Scientist: The target is a phosphopantetheine-binding protein from Micrococcales: MDQIEFMQLIEETLEAESGTLSYTDRLDEIDWDSLANISFIAEVDNRLGVTVNSEQLAKSLTIADLFDTIKVAIQAQ

The starting nanobody, numbered sequentially along its chain, is: QVQLVESGGGLVQAGGSLRLSCAASGITGSLYVSGWYRQAPGKERELVAGIASSGGITYYADSVKGRFTISRDNAKNTVYLQMNSLKPEDTAVYYCAARVGRSLSSPYWGQGTQVTVSS

Backbone model:
């Protein structure tokens, strides 16, 4: 999964128009709540068959941090 | 229209158990993700437990691990919270929250059910 594909996933998930989000956007300034972490783990498992580290996810502050959780999960396989 | 209705709250002595239920109506298909939040007087609402539609992915707050179990019945569109070994600190209004689809937009919320644990 590359940066373009990941941003498309986030745009679909947040129902955001294309081009309205940035990797530097903070999760606490968008509609990313604590239940969204569970949805994200489920979505990544469903699409990619990998398990995101929940402790790393809990420390995530930006959309870029979310993408890092996927990169780490793929490498740990 | 989607509605979430909590039940099972009440007054219980410390060390007791309660089982909360959250029944969803007005949906087509299954809930994608569900969770139980709680809010004690003077505190912020916190996620206590969550479960994905697959049922294999769960979350528990550290304060409830080993005591609370979240589960779901997809056929009934119902989410349960089994609360064992209850403490006075668990006293709060418990809210069910859920997303119907894979979108991470704002979840649906129930009205809440009071849980009071007396010493």

Colleague: All structures and binding effects here are predictions, and none of these binders has been made or tested.

Scientist: The first variant combines A52V in CDR2 with S103R in CDR3. A52 grazes target I38 and A42, while S103 rests against target E15 and hydrogen-bonds to it. Does this outperform the starting design?

Colleague: It does, by prediction, and becomes the parent. V52 packs against I38 and A42, and R103 bonds to E15's backbone. Binder L104 also trades target T13 for I30. Valine plausibly fills a hydrophobic gap, but neither change can be credited alone.

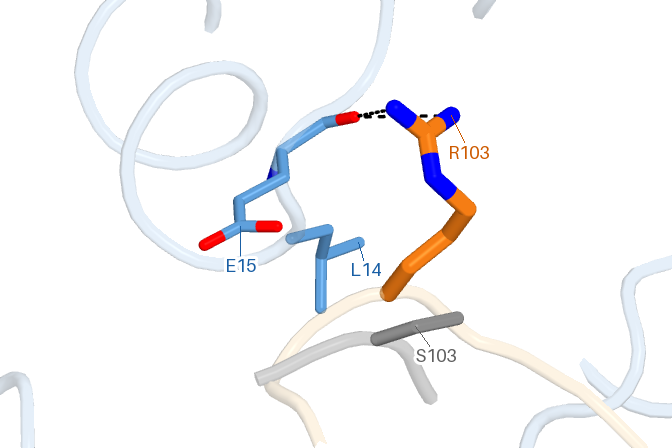
S103R beside target L14 and E15, with the old binder overlaid on the new pose (old side chain gray, new orange, target residues blue). Dashes in these pictures mark polar contacts in a single prediction; the description keeps to bonds found in a majority of the models.

Scientist: S105 in CDR3 only brushes target D31. Is S105N tolerated without loss of affinity?

Colleague: No, predicted affinity falls sharply. Asparagine still just brushes D31, but hydrogen bonds from binder Y37 to target S34 and binder R103 to target E15 disappear. The local contact doesn't explain so large a loss.

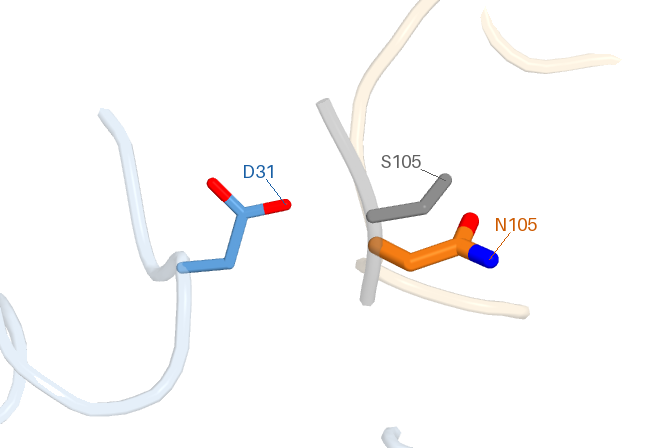
S105N near target D31.

Scientist: Its neighbor S106 also grazes target D31. Does binding get worse or better with S106P?

Colleague: Better, the prediction says, so proline is carried forward. Its contact with D31 stays marginal, but binder P107 now packs against target L35. Proline restricts the backbone and may hold CDR3 in a useful shape.

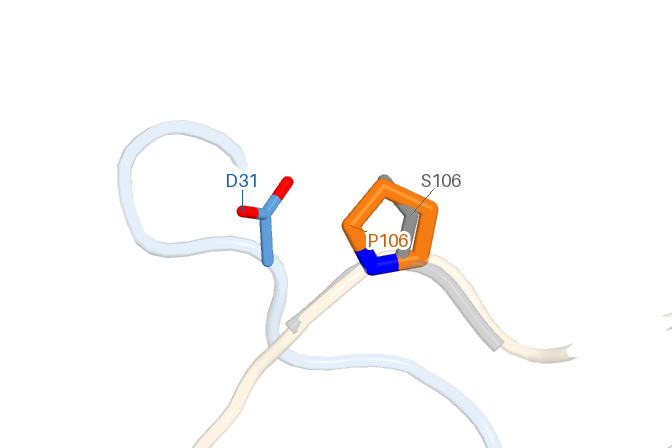
S106P near target D31.

Scientist: P107H replaces that CDR3 proline lying against target L35. Tighter, looser or the same?

Colleague: Much looser, by prediction, with no reliable bound arrangement. Histidine may sacrifice both the loop's rigidity and a compact nonpolar fit against leucine.

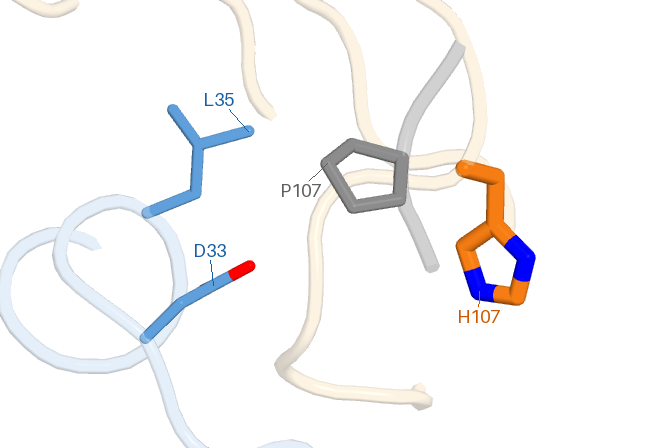
P107H overlaid on the parent's pose, with target D33 and L35.

Scientist: G35 in CDR1 lightly touches target L35. Is G35D likely to hurt the interaction?

Colleague: Yes, it is expected to hurt badly. No convincing complex emerges, so I can only infer that a charged side chain fits poorly beside that leucine, where glycine takes almost no room.

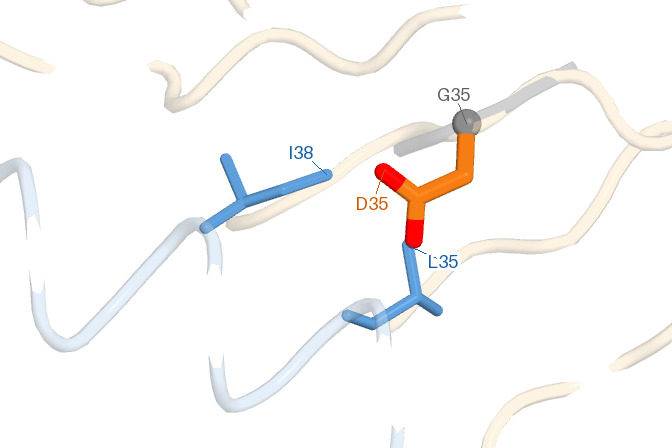
G35D overlaid on the parent's pose, with target L35 and I38.

Scientist: Y32 in CDR1 lies against target S39 and hydrogen-bonds to target E43. Would Y32I outperform the parent?

Colleague: No, it is predicted to do far worse, and its placement is uncertain. Isoleucine has neither the flat ring nor the hydroxyl, so it probably cannot replace those contacts.

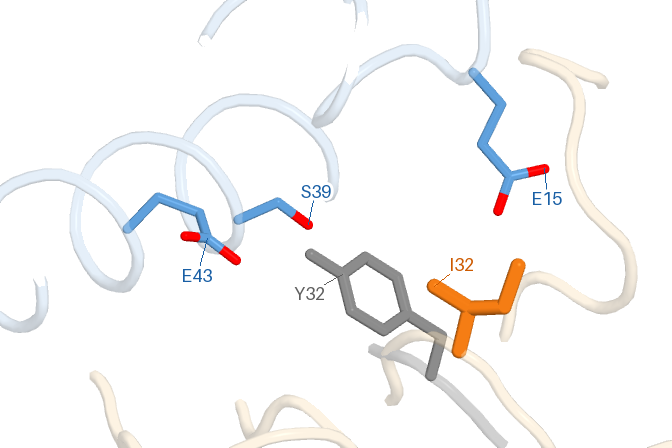
Y32I with target E15, S39 and E43.

Scientist: R102 in CDR3 touches target E15 and forms a salt bridge with E43, but sits near the target's positive R47. Is R102Y tolerated?

Colleague: No, much of the predicted affinity is lost. Tyrosine hydrogen-bonds to target E12 and contacts E12, T13 and E43, while binder P107 leaves target L35. The salt bridge on this acidic surface seems worth more than relief from the nearby like charge.

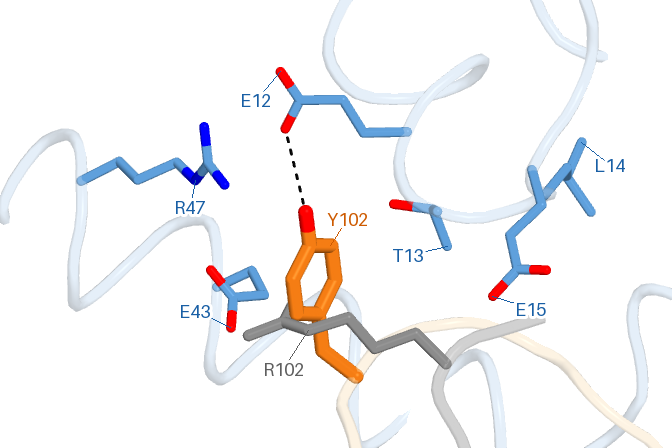
R102Y among target E12, T13, E15, E43 and R47.

Scientist: S54 in CDR2 has no consistent contact with the target. Is binding worse or better with S54V?

Colleague: Far better in the prediction, and this becomes the parent. Valine settles against target A42, E43 and N46, and binder V52, R102 and P106 gain packing on target S39, T13 and D31, respectively. Its methyl groups probably cover alanine and the carbon portions of the polar side chains along this helix.

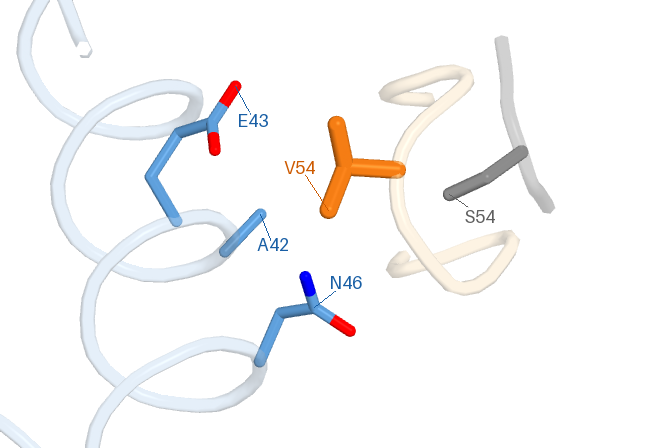
S54V with target A42, E43 and N46.

Scientist: In CDR3, R99 bonds to target D31's backbone and forms a salt bridge with D33, while P107 rests on target L35. What is the verdict on R99H with P107V?

Colleague: Much looser predicted binding, without a dependable pose. Histidine is shorter and mostly neutral, so it likely gives up the salt bridge, though losing proline could also be responsible.

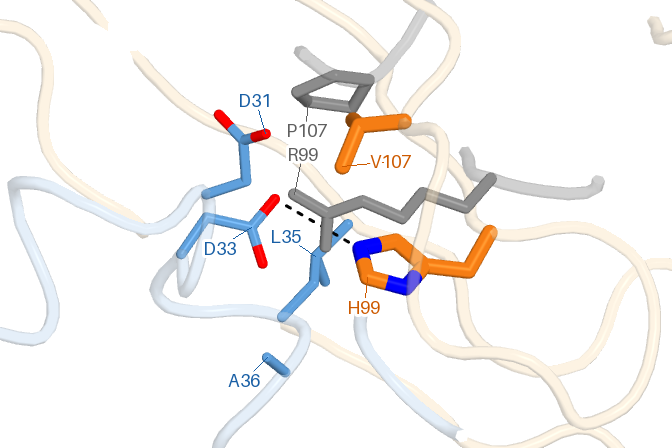
R99H and P107V with target D31, D33, L35 and A36.

Scientist: Y32S with R99K changes the tyrosine touching target S39 and E43 and the arginine holding target D31 and D33. Is that likely to hurt?

Colleague: Yes, modelled binding suffers greatly. Lysine keeps the D33 salt bridge and touches target L35, but loses the backbone bond. S32 makes no stable contact, and binder V54 slips off target A42 and E43. Keeping the charge appears insufficient here, though the two effects can't be separated.

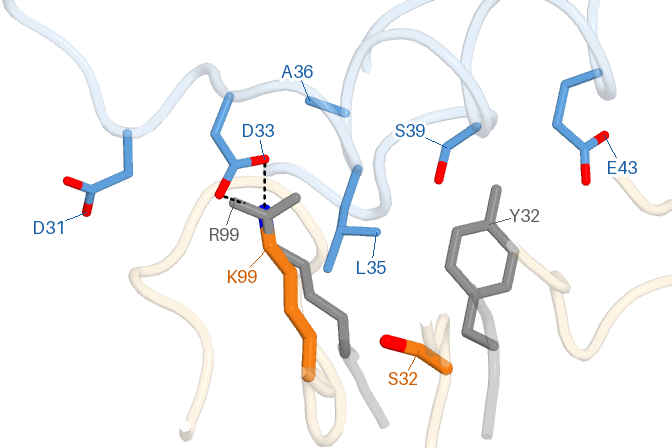
Y32S and R99K with target D31, D33, L35, S39 and E43.

Scientist: The binder's own S34, in CDR1, skims target L35 and I38. Does S34R outperform the parent?

Colleague: No, it falls far short in the prediction, with no trustworthy complex. A long, charged side chain may be hard to accommodate so near this hydrophobic patch.

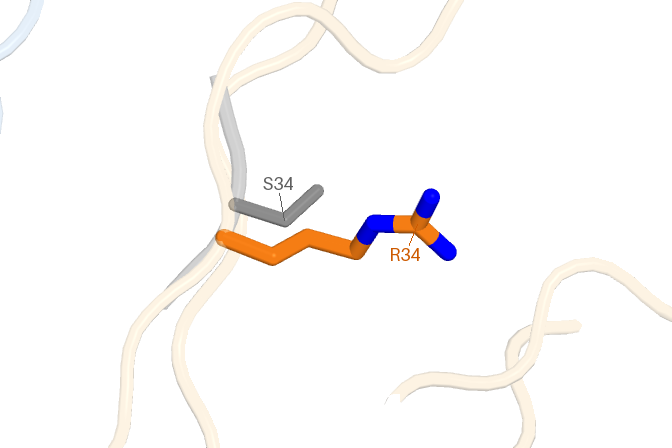
Binder S34R, with no target residue close enough to draw.

Scientist: V54 in CDR2 sits against target A42, E43 and N46. Is V54T tolerated without loss of affinity?

Colleague: No, computed affinity drops. Threonine gains a hydrogen bond to E43 but loses valine's packing. Since their shapes are so similar, this suggests the site prefers a methyl to a hydroxyl, consistent with serine's poorer showing.

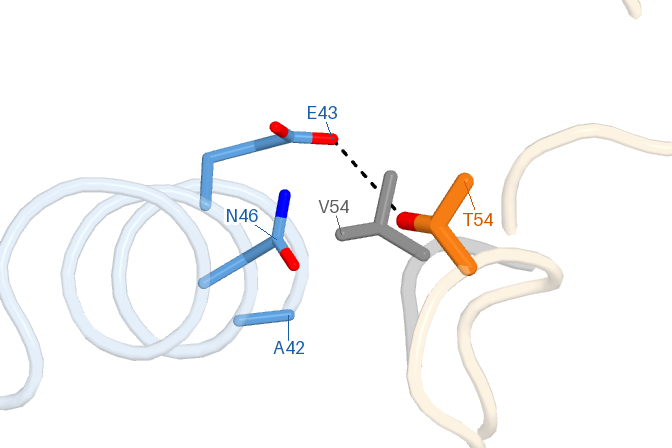
V54T with target A42, E43 and N46.

Scientist: In CDR3, S105 brushes target D31 and P106 now packs against it. Is S105Y with P106G worse or better?

Colleague: Far worse, according to the prediction. Tyrosine contacts and hydrogen-bonds to target E15, but glycine hardly reaches D31, and binder V52 and V54 lose some helix packing. A bulkier, more flexible loop may shift the binder, with either change contributing.

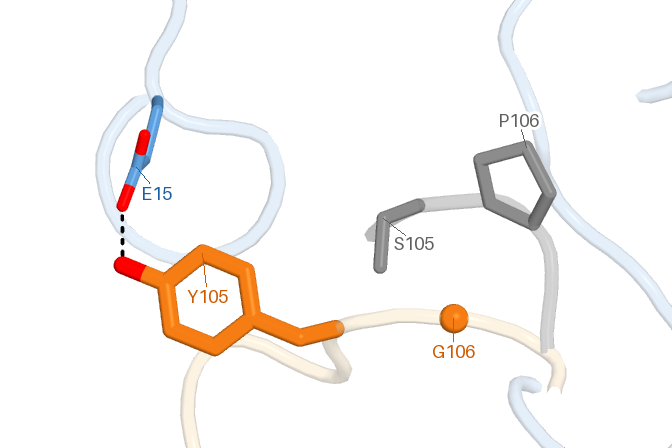
S105Y and P106G near target E15, with the old binder overlaid on the new pose.

Scientist: Y59 in CDR2 leans on target I38. Is Y59F tighter, looser or the same?

Colleague: About the same, as computed, so the parent keeps tyrosine. Phenylalanine also covers I38, suggesting that the ring matters and the hydroxyl is dispensable.

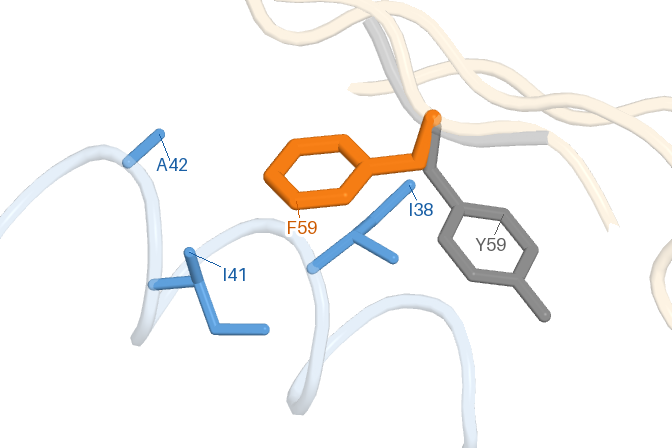
Y59F with target I38, I41 and A42.

Scientist: V52 contacts target I38, S39 and A42, and R103 bonds to target E15's backbone. Is V52S with R103S likely to hurt?

Colleague: Yes, weaker binding is expected. S52 only grazes I38 and A42, and S103 scarcely reaches target L14 and E15. The serines seem too small to maintain those contacts, but again these positions change together.

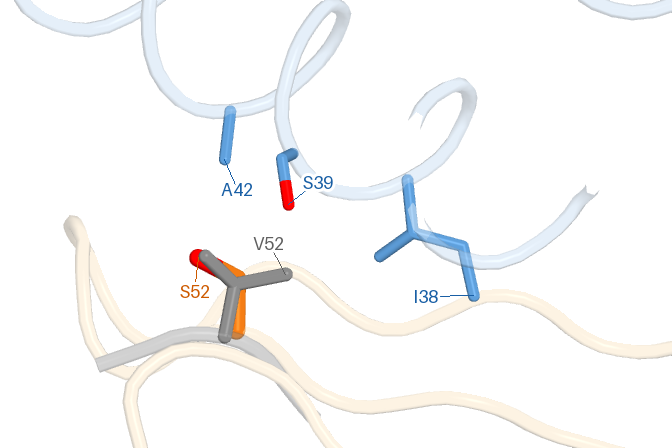
V52S with target I38, S39 and A42.

Scientist: Y32R puts arginine where CDR1's tyrosine meets target S39 and E43. Does it outperform the parent?

Colleague: No, predicted binding is far weaker, with no well-defined pose. Arginine could in principle pair with E43, but together with the isoleucine and serine variants, this points to a need for tyrosine's shape and hydroxyl placement.

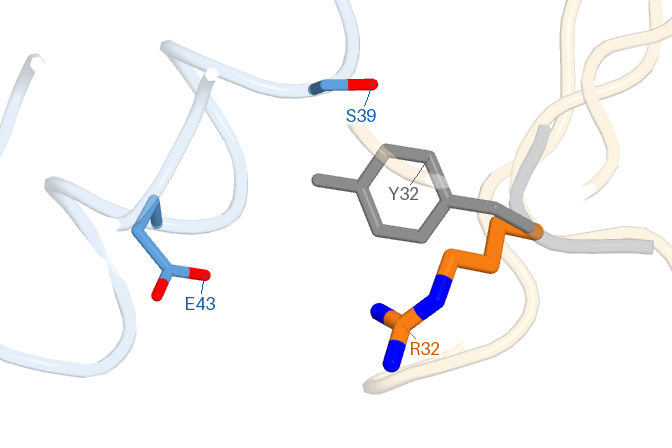
Y32R with target S39 and E43.

Scientist: Back in CDR3, S105 lightly touches target D31. Is S105L tolerated?

Colleague: No, it costs predicted affinity. Leucine finds no lasting contact, binder R103 loses its bond to target E15, and binder L104 leaves D31. Every larger residue tried here accompanies a loss, so the loop may need a small one.

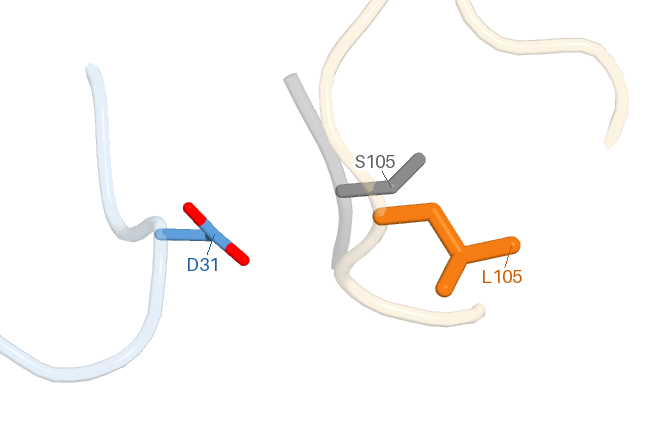
S105L near target D31.

Scientist: I51 in CDR2 makes only glancing contact with target I38. Is binding worse or better with I51V?

Colleague: Most likely neither, by prediction, and isoleucine stays. Valine's contact is just as marginal, which may explain why the trimming matters little.

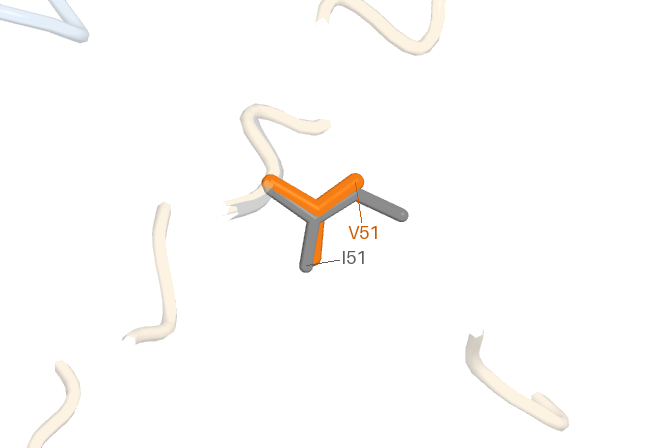
I51V, with no target residue close enough to draw.

Scientist: Which design is best overall?

Colleague: The one carrying A52V, S54V, S103R and S106P, which is predicted to bind far better than the start, in a confidently modelled complex: QVQLVESGGGLVQAGGSLRLSCAASGITGSLYVSGWYRQAPGKERELVAGIVSVGGITYYADSVKGRFTISRDNAKNTVYLQMNSLKPEDTAVYYCAARVGRRLSPPYWGQGTQVTVSS

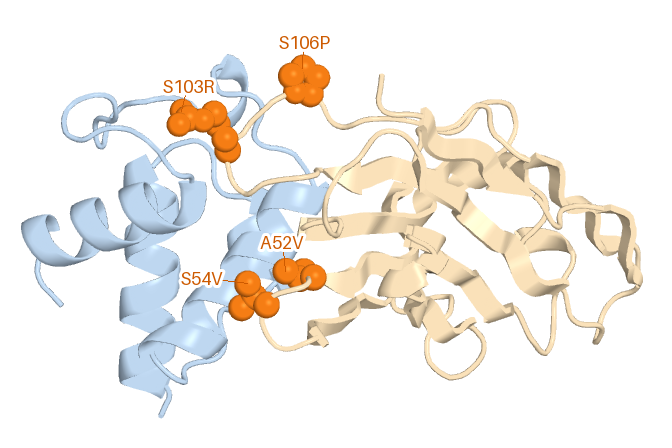
The final complex, with the target pale blue, the binder pale orange and side chains that differ from the start as orange spheres.

Scientist: What does this target want from a binder?

Colleague: The predictions favor nonpolar cover for the target helix from L35 to N46. Binder valines at 52 and 54 supply it, alongside V33, L47, I57, P107 and an aromatic ring at 59. Binder L104 covers target L14, I30 and W32.

For the acidic residues nearby, they favor binder Y32 bonding to target E43, and arginines at 99 and 102 pairing with target D33 and E43. Binder R103 and Y37 add hydrogen bonds to target E15's backbone and S34. CDR3 does best with serine at 105 and prolines at 106 and 107.

They argue against arginine at binder position 34, aspartate at 35, bulk at 105 and replacing Y32. They also disfavor trading valine's packing at 54 or the salt bridge at 102 for a new hydrogen bond.